The target is a DUF2795 domain-containing protein from an Armatimonadota bacterium, possibly one domain of a longer chain. Its site is mostly helical, with loops around the edges. The binder is a 120-residue nanobody, numbered sequentially rather than by an antibody scheme.

Target sequence: MAAYVGTRTTAQLAAYLEDIIFPCSRKELLRCAEDNEAPDAILDAIEDLPERRYSNLADILTSLARLTGVAGHAR

Starting nanobody: QVQLQESGGGLVQAGGSLRLSCAASGSTSGNNDTGWYRQAPGKQRELLASISSDSDTYYADSVKDRFTISRDNAKNTVYLQINSLKPEDTAVYYCNSLIVDEGLNLLDYWGQGTQVTVSS

Predicted structure:
């Protein structure tokens, strides 16, 4: 979490989810991020996501931004 | 590109209820997640609830038994029903919209806020 507070681009977050197949679960997201060598802060954020099926990358990105506090300029 | 307007705040007695509205205008294409926040004087802004484009909801533990978020897509409006209000719920309530466009850019928009004041 703290290591990525200063990171503001969705492209950096999306790189750790390369090769993900949709729809996917939180467990599949975590595995994918681990396989792409995501930092512990990203893995912790994925673990905090709601347990549901995710339909596309945008769905994951908004969910991560909402819950991790990496969203937006007005934070 | 997107403008958010909160409404429905006001003065209410403890135990009362309000329905807050967050109306969006402008282009809303793309994946959209809407959240409600509040900020009391001297405190940090806190996330209360959110609703994803697929209508999955999140609630902070402090409010999950009293607050309900919902969406009316025909009106481009997200609601926050706030029940069993207490004086400590007094704050400015803000809505926020997160959109990821086709280029994977994360865009966020804030409303101006609506005051909720709960009297004893």
């Amino acid at each position: 979490m703290a290591a990525y507070v200063g990171t503001r681009t969705t492209a950096q977050l999306a790189a750790y989810l390369e090769d993900i197949i949709f729809p996917c679960s939180r467990k599949e997201l975590l595995r994918c991020a681990e396989d792409n060598e995501a930092p512990d802060a990203i893995l912790d954020a994925i673990e905090d996501l709601p347990e549901r099926r995710y339909s596309n990358l945008a769905d994951i990105l908004t969910s991560l931004a909402r819950l991790t506090g990496v969203a937006g300029h007005a934070r | 590109q997107v403008q958010l307007q909160e409404s429905g705040g006001g003065l209410v007695q403890a135990g009362g209820s309000l329905r807050l509205s967050c109306a969006a205008s402008g282009s809303t294409s793309g994946n959209n997640d809407t959240g409600w926040y509040r900020q009391a004087p001297g405190k940090q802004r806190e996330l209360l609830a959110s609703i994803s484009s697929d209508s999955d909801t999140y609630y902070a533990d402090s409010v999950k038994d009293r607050f309900t978020i919902s969406r009316d897509n025909a009106k481009n409006t997200v609601y926050l029903q706030i029940n069993s209000l207490k004086p400590e719920d007094t704050a400015v309530y803000y809505c926020n919209s997160l959109i990821v466009d086709e280029g994977l850019n994360l865009l966020d928009y804030w409303g101006q806020g609506t005051q909720v004041t709960v009297s004893s």

All structures and binding outcomes here are computational estimates, and none has been measured. Each candidate is made from, and compared with, the best design so far, the baseline. Substitutions are always in the nanobody.

## Gly35Tyr and Val100Thr

Gly35 in CDR1 grazes target Arg66, and Val100 in CDR3 packs against target Ala58 and Leu61. Together, these substitutions sharply lower predicted affinity. No reliable pose emerges. Tyrosine may crowd the arginine, or threonine may be too polar for its nonpolar neighbours.

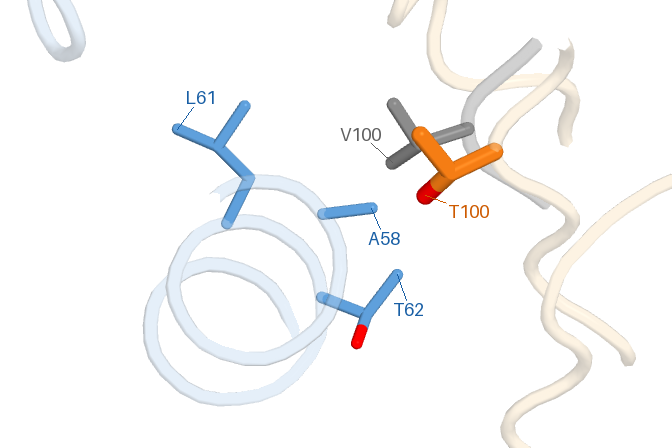
Val100Thr overlaid on the earlier pose near Ala58, Leu61 and Thr62, with the old side chain gray, the new one orange and target residues blue. Dashes in these pictures mark polar contacts in a single prediction; the discussion ignores those that don't recur across predictions.

## Thr57Ala

Thr57 in CDR2 makes no steady target contact. The model says alanine likely enhances binding, and this becomes the baseline. Ala57 also stays clear of the target, but framework Tyr37 now packs against target Arg66, so the effect may be indirect.

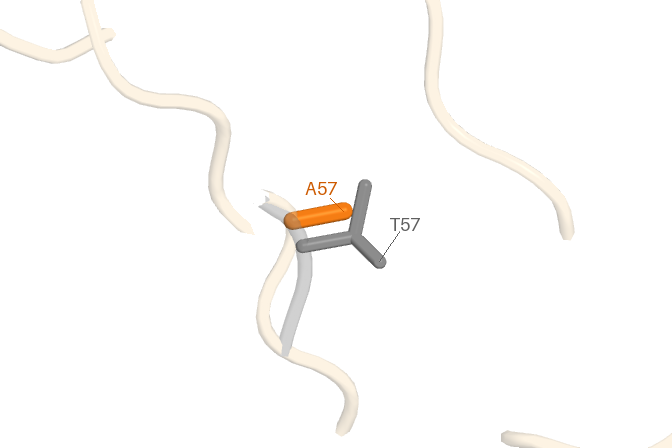
Thr57Ala, with no target residue close enough to draw.

## Asn32Asp

Asn32 in CDR1 has no persistent partner on the target. The aspartate variant is predicted to bind about equally well, and the baseline stays. The new charge finds no partner either.

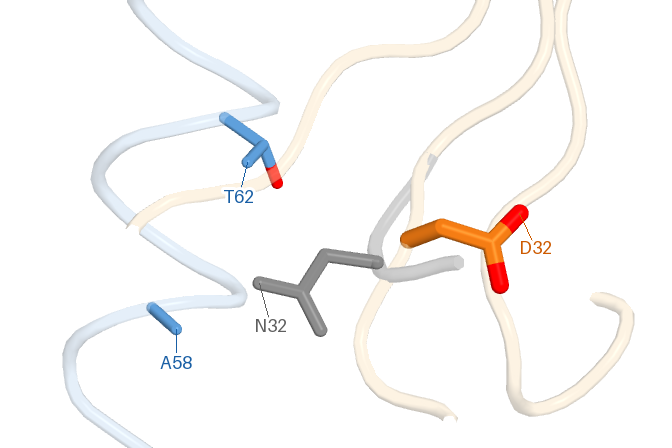
Asn32Asp with target Ala58 and Thr62.

## Asp33Gln, Gly35Tyr and Ser50Phe

All three original residues face target Arg66: Asp33 in CDR1 makes a salt bridge and a backbone hydrogen bond, Gly35 brushes it, and Ser50 in CDR2 packs against it. Predicted binding heads steeply downward. The model cannot place this candidate confidently, perhaps because three larger side chains crowd the arginine.

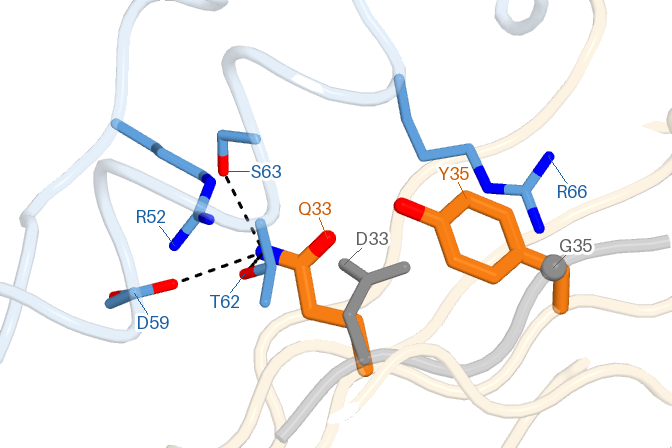
Asp33Gln and Gly35Tyr with target Arg52, Asp59, Thr62, Ser63 and Arg66.

## Asp33Val and Asn105Lys

Asp33 holds target Arg66, while Asn105 in CDR3 only skims target Met1 and Thr10. Under these substitutions, modelled binding is far worse, with no dependable pose. Valine's side chain cannot hydrogen-bond to the arginine, a plausible cause, though the lysine may contribute.

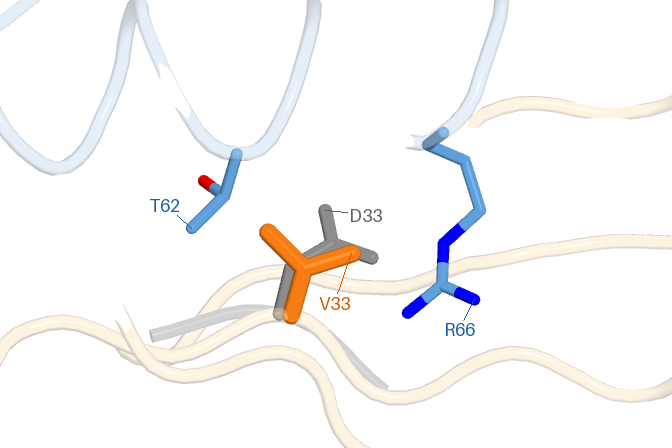
Asp33Val overlaid on the earlier pose, with target Thr62 and Arg66.

## Asn31Ile and Asp54Gly

Asn31 in CDR1 has no steady contact in this baseline. Asp54 in CDR2 hydrogen-bonds to target Ser55 but lies near the like-charged target Asp59. The pair raises predicted affinity and is carried forward.

Neither new residue steadily touches the target. Asp33 gains packing on target Thr62, while Tyr37 loses its packing on target Arg66. Relieving the repulsion may outweigh the lost hydrogen bond, although Ile31 could share the credit.

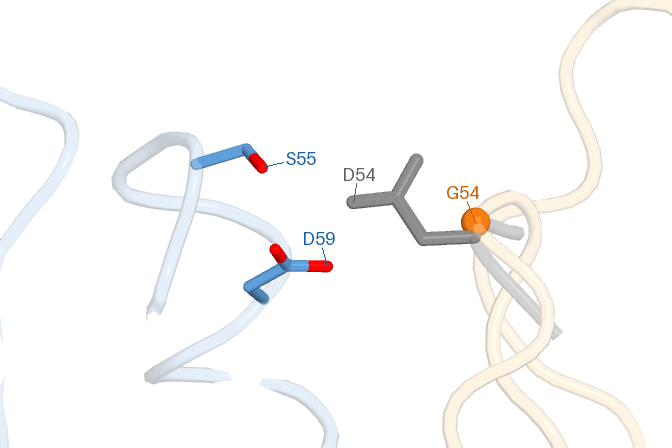
Asp54Gly with target Ser55 and Asp59.

## Asp33Asn

Asp33 now rests on target Thr62 as well as bonding to target Arg66. By the model, asparagine likely has little effect on binding, so aspartate stays. Asn33 keeps the backbone hydrogen bond and trades the salt bridge for another hydrogen bond, while the nanobody's Leu104 loses contact with target Leu57. The charge at 33 appears dispensable.

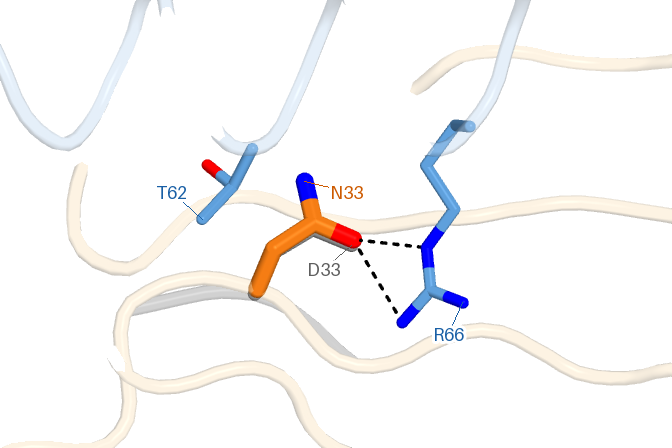
Asp33Asn with target Thr62 and Arg66.

## Asp33Asn, Asn96Ile and Leu98Ile

Asp33 and CDR3's Asn96 both hydrogen-bond to target Arg66, and Leu98 packs on target Thr62, Arg66 and Ala71. This candidate is predicted to be a much weaker binder and has no convincing pose. Since Asn33 alone is tolerated, suspicion falls on losing Asn96's amide, on the altered branching at 98, or both.

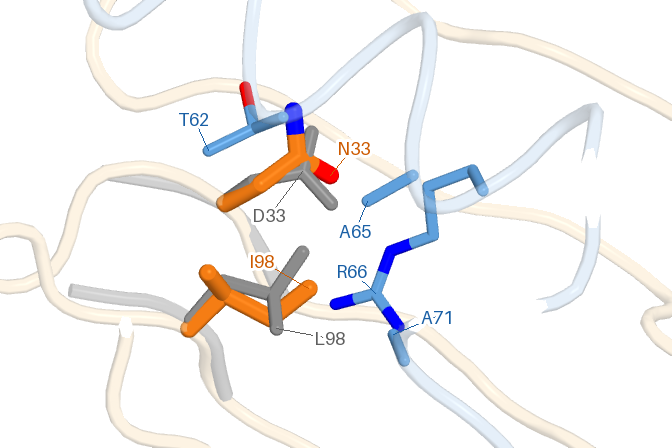
Leu98Ile and Asp33Asn overlaid on the earlier pose, with target Thr62, Ala65, Arg66 and Ala71.

## Asp33Glu

This lengthens the acid that contacts target Thr62 and Arg66 by one methylene. Predicted binding drops steeply. Glu33 still forms the salt bridge, but the backbone hydrogen bond disappears. Taken with the asparagine result, this suggests that length and hydrogen-bond geometry matter more here than charge.

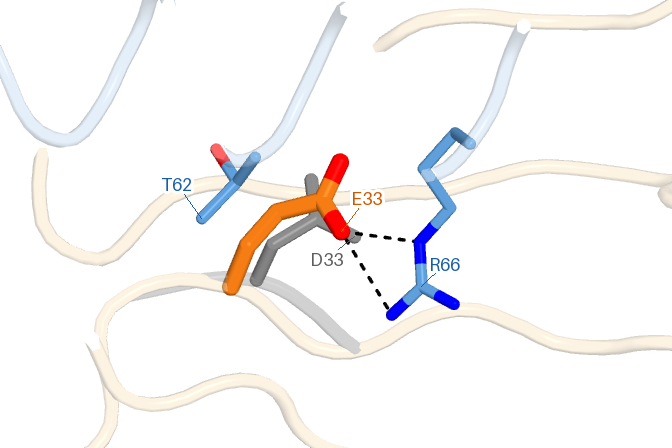
Asp33Glu with target Thr62 and Arg66.

## Ser50Glu and Tyr109Ile

Ser50 lies against target Arg66, and Tyr109 in CDR3 has no steady target contact. With both replaced, computed binding is far worse, and the pose is uncertain. Glutamate may disturb the arginine's existing partners, or isoleucine may reshape CDR3.

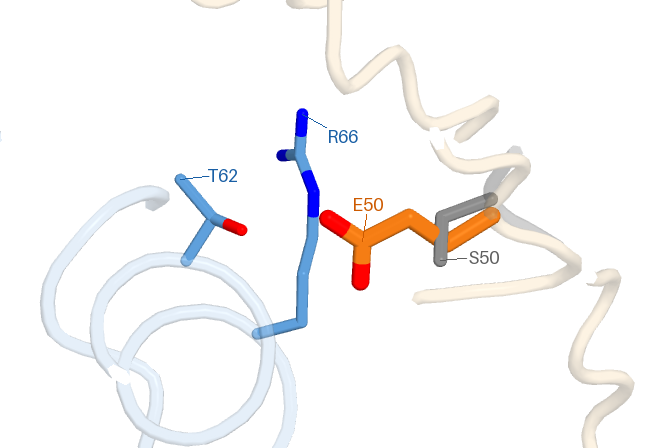
Ser50Glu overlaid on the earlier pose, with target Thr62 and Arg66.

## Leu98Glu

Leu98 sits against target Thr62, Arg66 and Ala71. Glutamate greatly lowers predicted affinity, leaving no trustworthy pose. Despite the nearby arginine, this position probably needs nonpolar packing, and burying a carboxylate is costly.

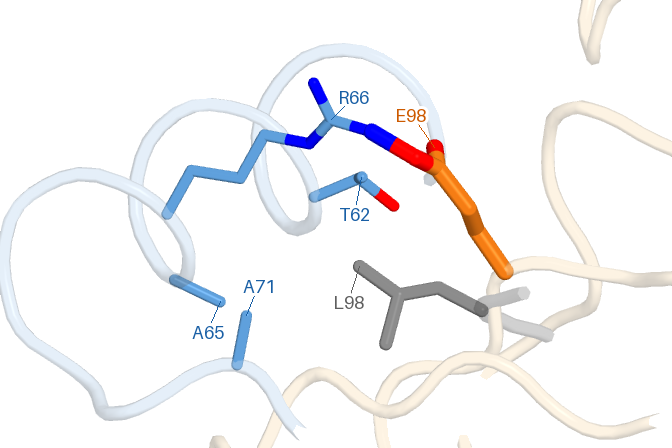
Leu98Glu with target Thr62, Ala65, Arg66 and Ala71.

## Tyr109Phe

Tyr109 does not steadily engage the target. The model says removing its hydroxyl likely leaves binding much the same, and the baseline is kept. Phe109 makes no lasting contact either, so the hydroxyl seems unimportant.

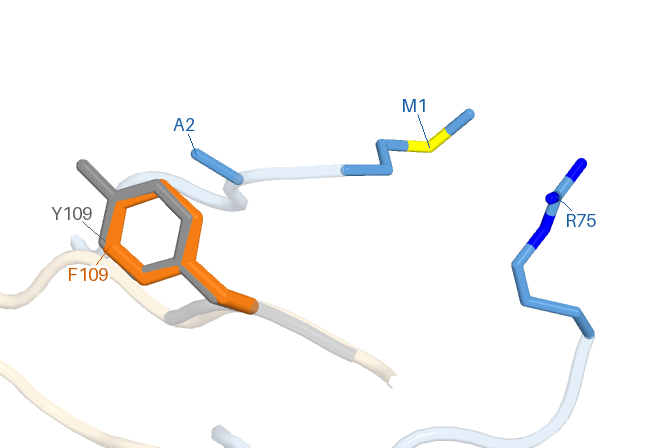
Tyr109Phe with target Met1, Ala2 and Arg75.

## Asp56Tyr and Leu106Phe

Asp56 in CDR2 forms a salt bridge with target Arg52, while Leu106 in CDR3 lightly touches target Thr62, Ala65 and Val70. The variant is predicted to be a weaker binder. Tyr56 still packs on Arg52, and Phe106 packs on target Leu61, Thr62, Ala65 and Ala71. The added packing may not repay the lost salt bridge, or the ring at 106 may itself fit poorly.

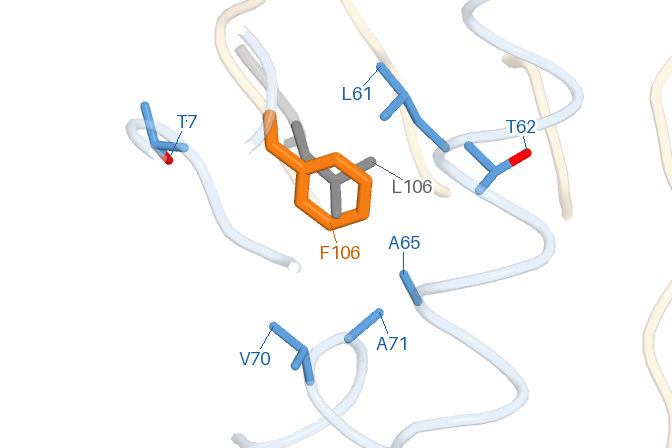
Leu106Phe with target Leu61, Thr62, Ala65, Val70 and Ala71.

## Ser50Trp and Tyr58Leu

In CDR2, Ser50 contacts target Arg66 and Tyr58 contacts target Leu67. The predicted direction for binding is downward. Trp50 still packs on the arginine, but Leu58 meets target Pro50 instead of Leu67. Either the indole's bulk or the lost tyrosine contact could be responsible.

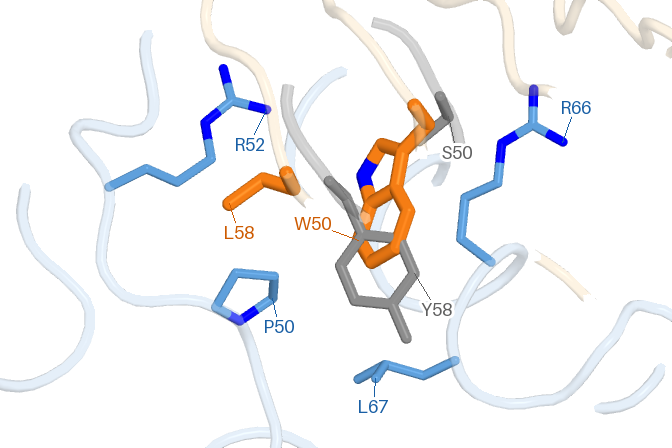
Ser50Trp and Tyr58Leu with target Pro50, Arg52, Arg66 and Leu67.

## Asn32Met

In the current baseline, Asn32 packs on target Ala58. Under methionine, modelled binding is worse. Met32 also reaches target Asp59 and Thr62, while neighbouring Asp33 shifts its packing from Thr62 to target Arg66. The longer side chain may be nudging Asp33 out of place.

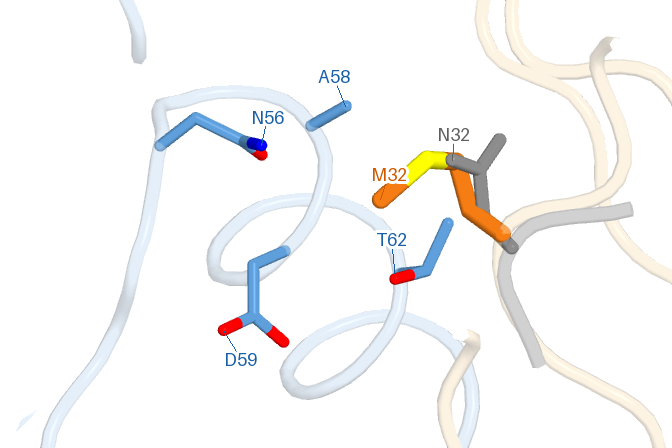
Asn32Met with target Asn56, Ala58, Asp59 and Thr62.

## Ser52Asp

Ser52 in CDR2 sits just within reach of target Arg52 and Asp59. Aspartate lowers predicted affinity. It gains a salt bridge to the arginine but also comes close to Asp59, and that repulsion probably outweighs the gain.

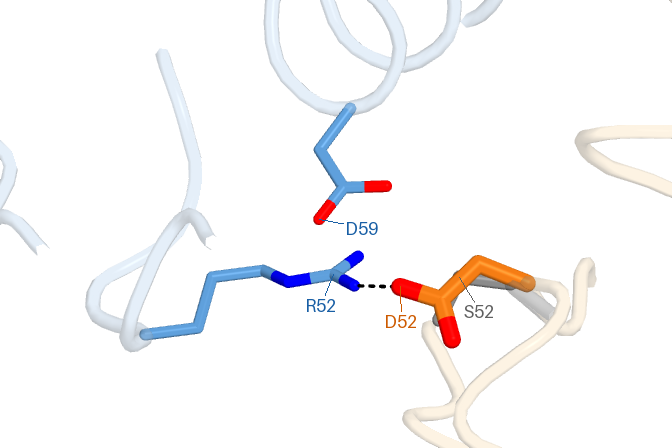
Ser52Asp with target Arg52 and Asp59.

## Thr34Asp and Leu106Asn

Thr34 in CDR1 grazes target Arg66, and Leu106 brushes target Thr62, Ala65 and Val70. According to the model, the pair likely diminishes binding severely. No pose is credible. Aspartate could unsettle CDR1, or asparagine could be ill suited to a largely nonpolar patch.

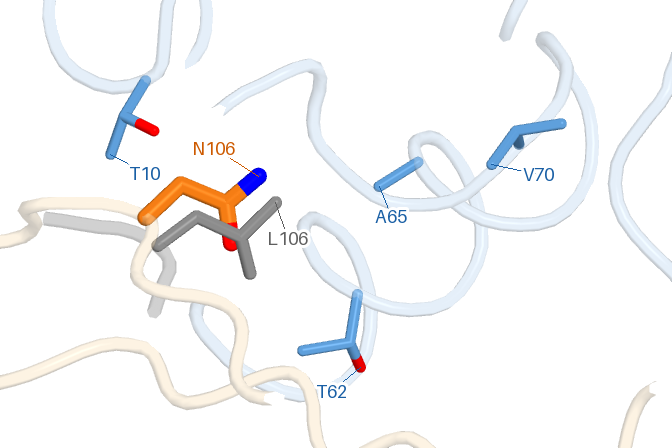
Leu106Asn with target Thr10, Thr62, Ala65 and Val70.

## Leu98Met, Val100Ile and Leu104His

All three are in CDR3. Leu98 packs on target Thr62, Arg66 and Ala71, and Val100 on target Ala58 and Leu61. Leu104 touches target Leu57 and makes a backbone hydrogen bond with target Thr10. This candidate is predicted to be a stronger binder and becomes the baseline.

The old contacts persist, and Met98 adds target Ala65 while Ile100 adds Thr62. His104 packs on target Ala11 and Ala14, with a new backbone-to-backbone hydrogen bond to Ala11. The unchanged Leu106 now packs on target Ala3 and Thr10 and makes a backbone hydrogen bond with the latter. The loop seems to seat more fully, though no single substitution can be credited.

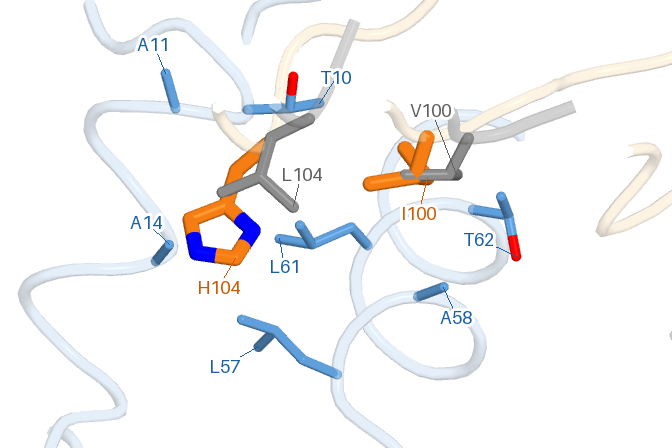
Leu104His and Val100Ile with target Thr10, Ala11, Ala14, Leu57, Ala58, Leu61 and Thr62.

## What this target wants

The best design carries Asn31Ile, Asp54Gly, Thr57Ala, Leu98Met, Val100Ile and Leu104His. It is predicted to bind far better than the starting nanobody, with moderate confidence in the interface.

Final nanobody: QVQLQESGGGLVQAGGSLRLSCAASGSTSGINDTGWYRQAPGKQRELLASISSGSDAYYADSVKDRFTISRDNAKNTVYLQINSLKPEDTAVYYCNSMIIDEGHNLLDYWGQGTQVTVSS

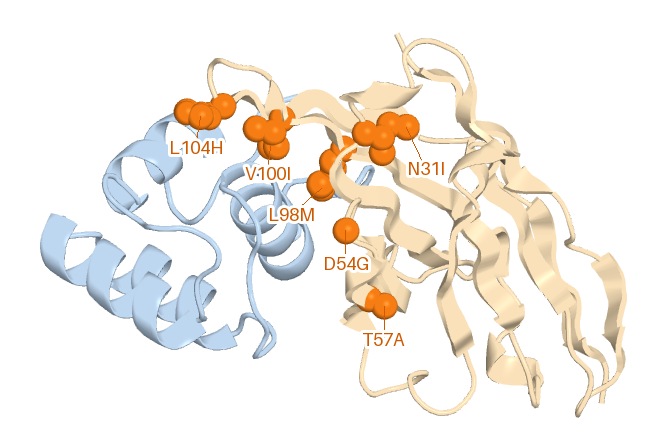
The whole final complex, with the target pale blue, the binder pale orange and side chains that differ from the start as orange spheres.

The predictions favor a polar cradle for target Arg66, built from the nanobody's Asp33, Tyr37 and Asn96, with Leu47 alongside. Position 33 suits a short hydrogen-bonding side chain, aspartate or asparagine. Against the target helix bearing Ala58, Leu61, Thr62 and Ala65, they favor nonpolar residues such as Met98 and Ile100. His104 and Leu106 extend the interface around target Thr10. In CDR2, the best design keeps Asp56 paired with target Arg52 and Tyr58 on target Leu67.

The predictions argue against glutamate at 33 or 98, methionine at 32, and acids at 52 or possibly 54, near target Asp59. Bulk at 35 or 50 is also suspect, though it is only tested alongside other substitutions. An extra contact or salt bridge is no guarantee of better predicted binding if it disturbs the fit around it.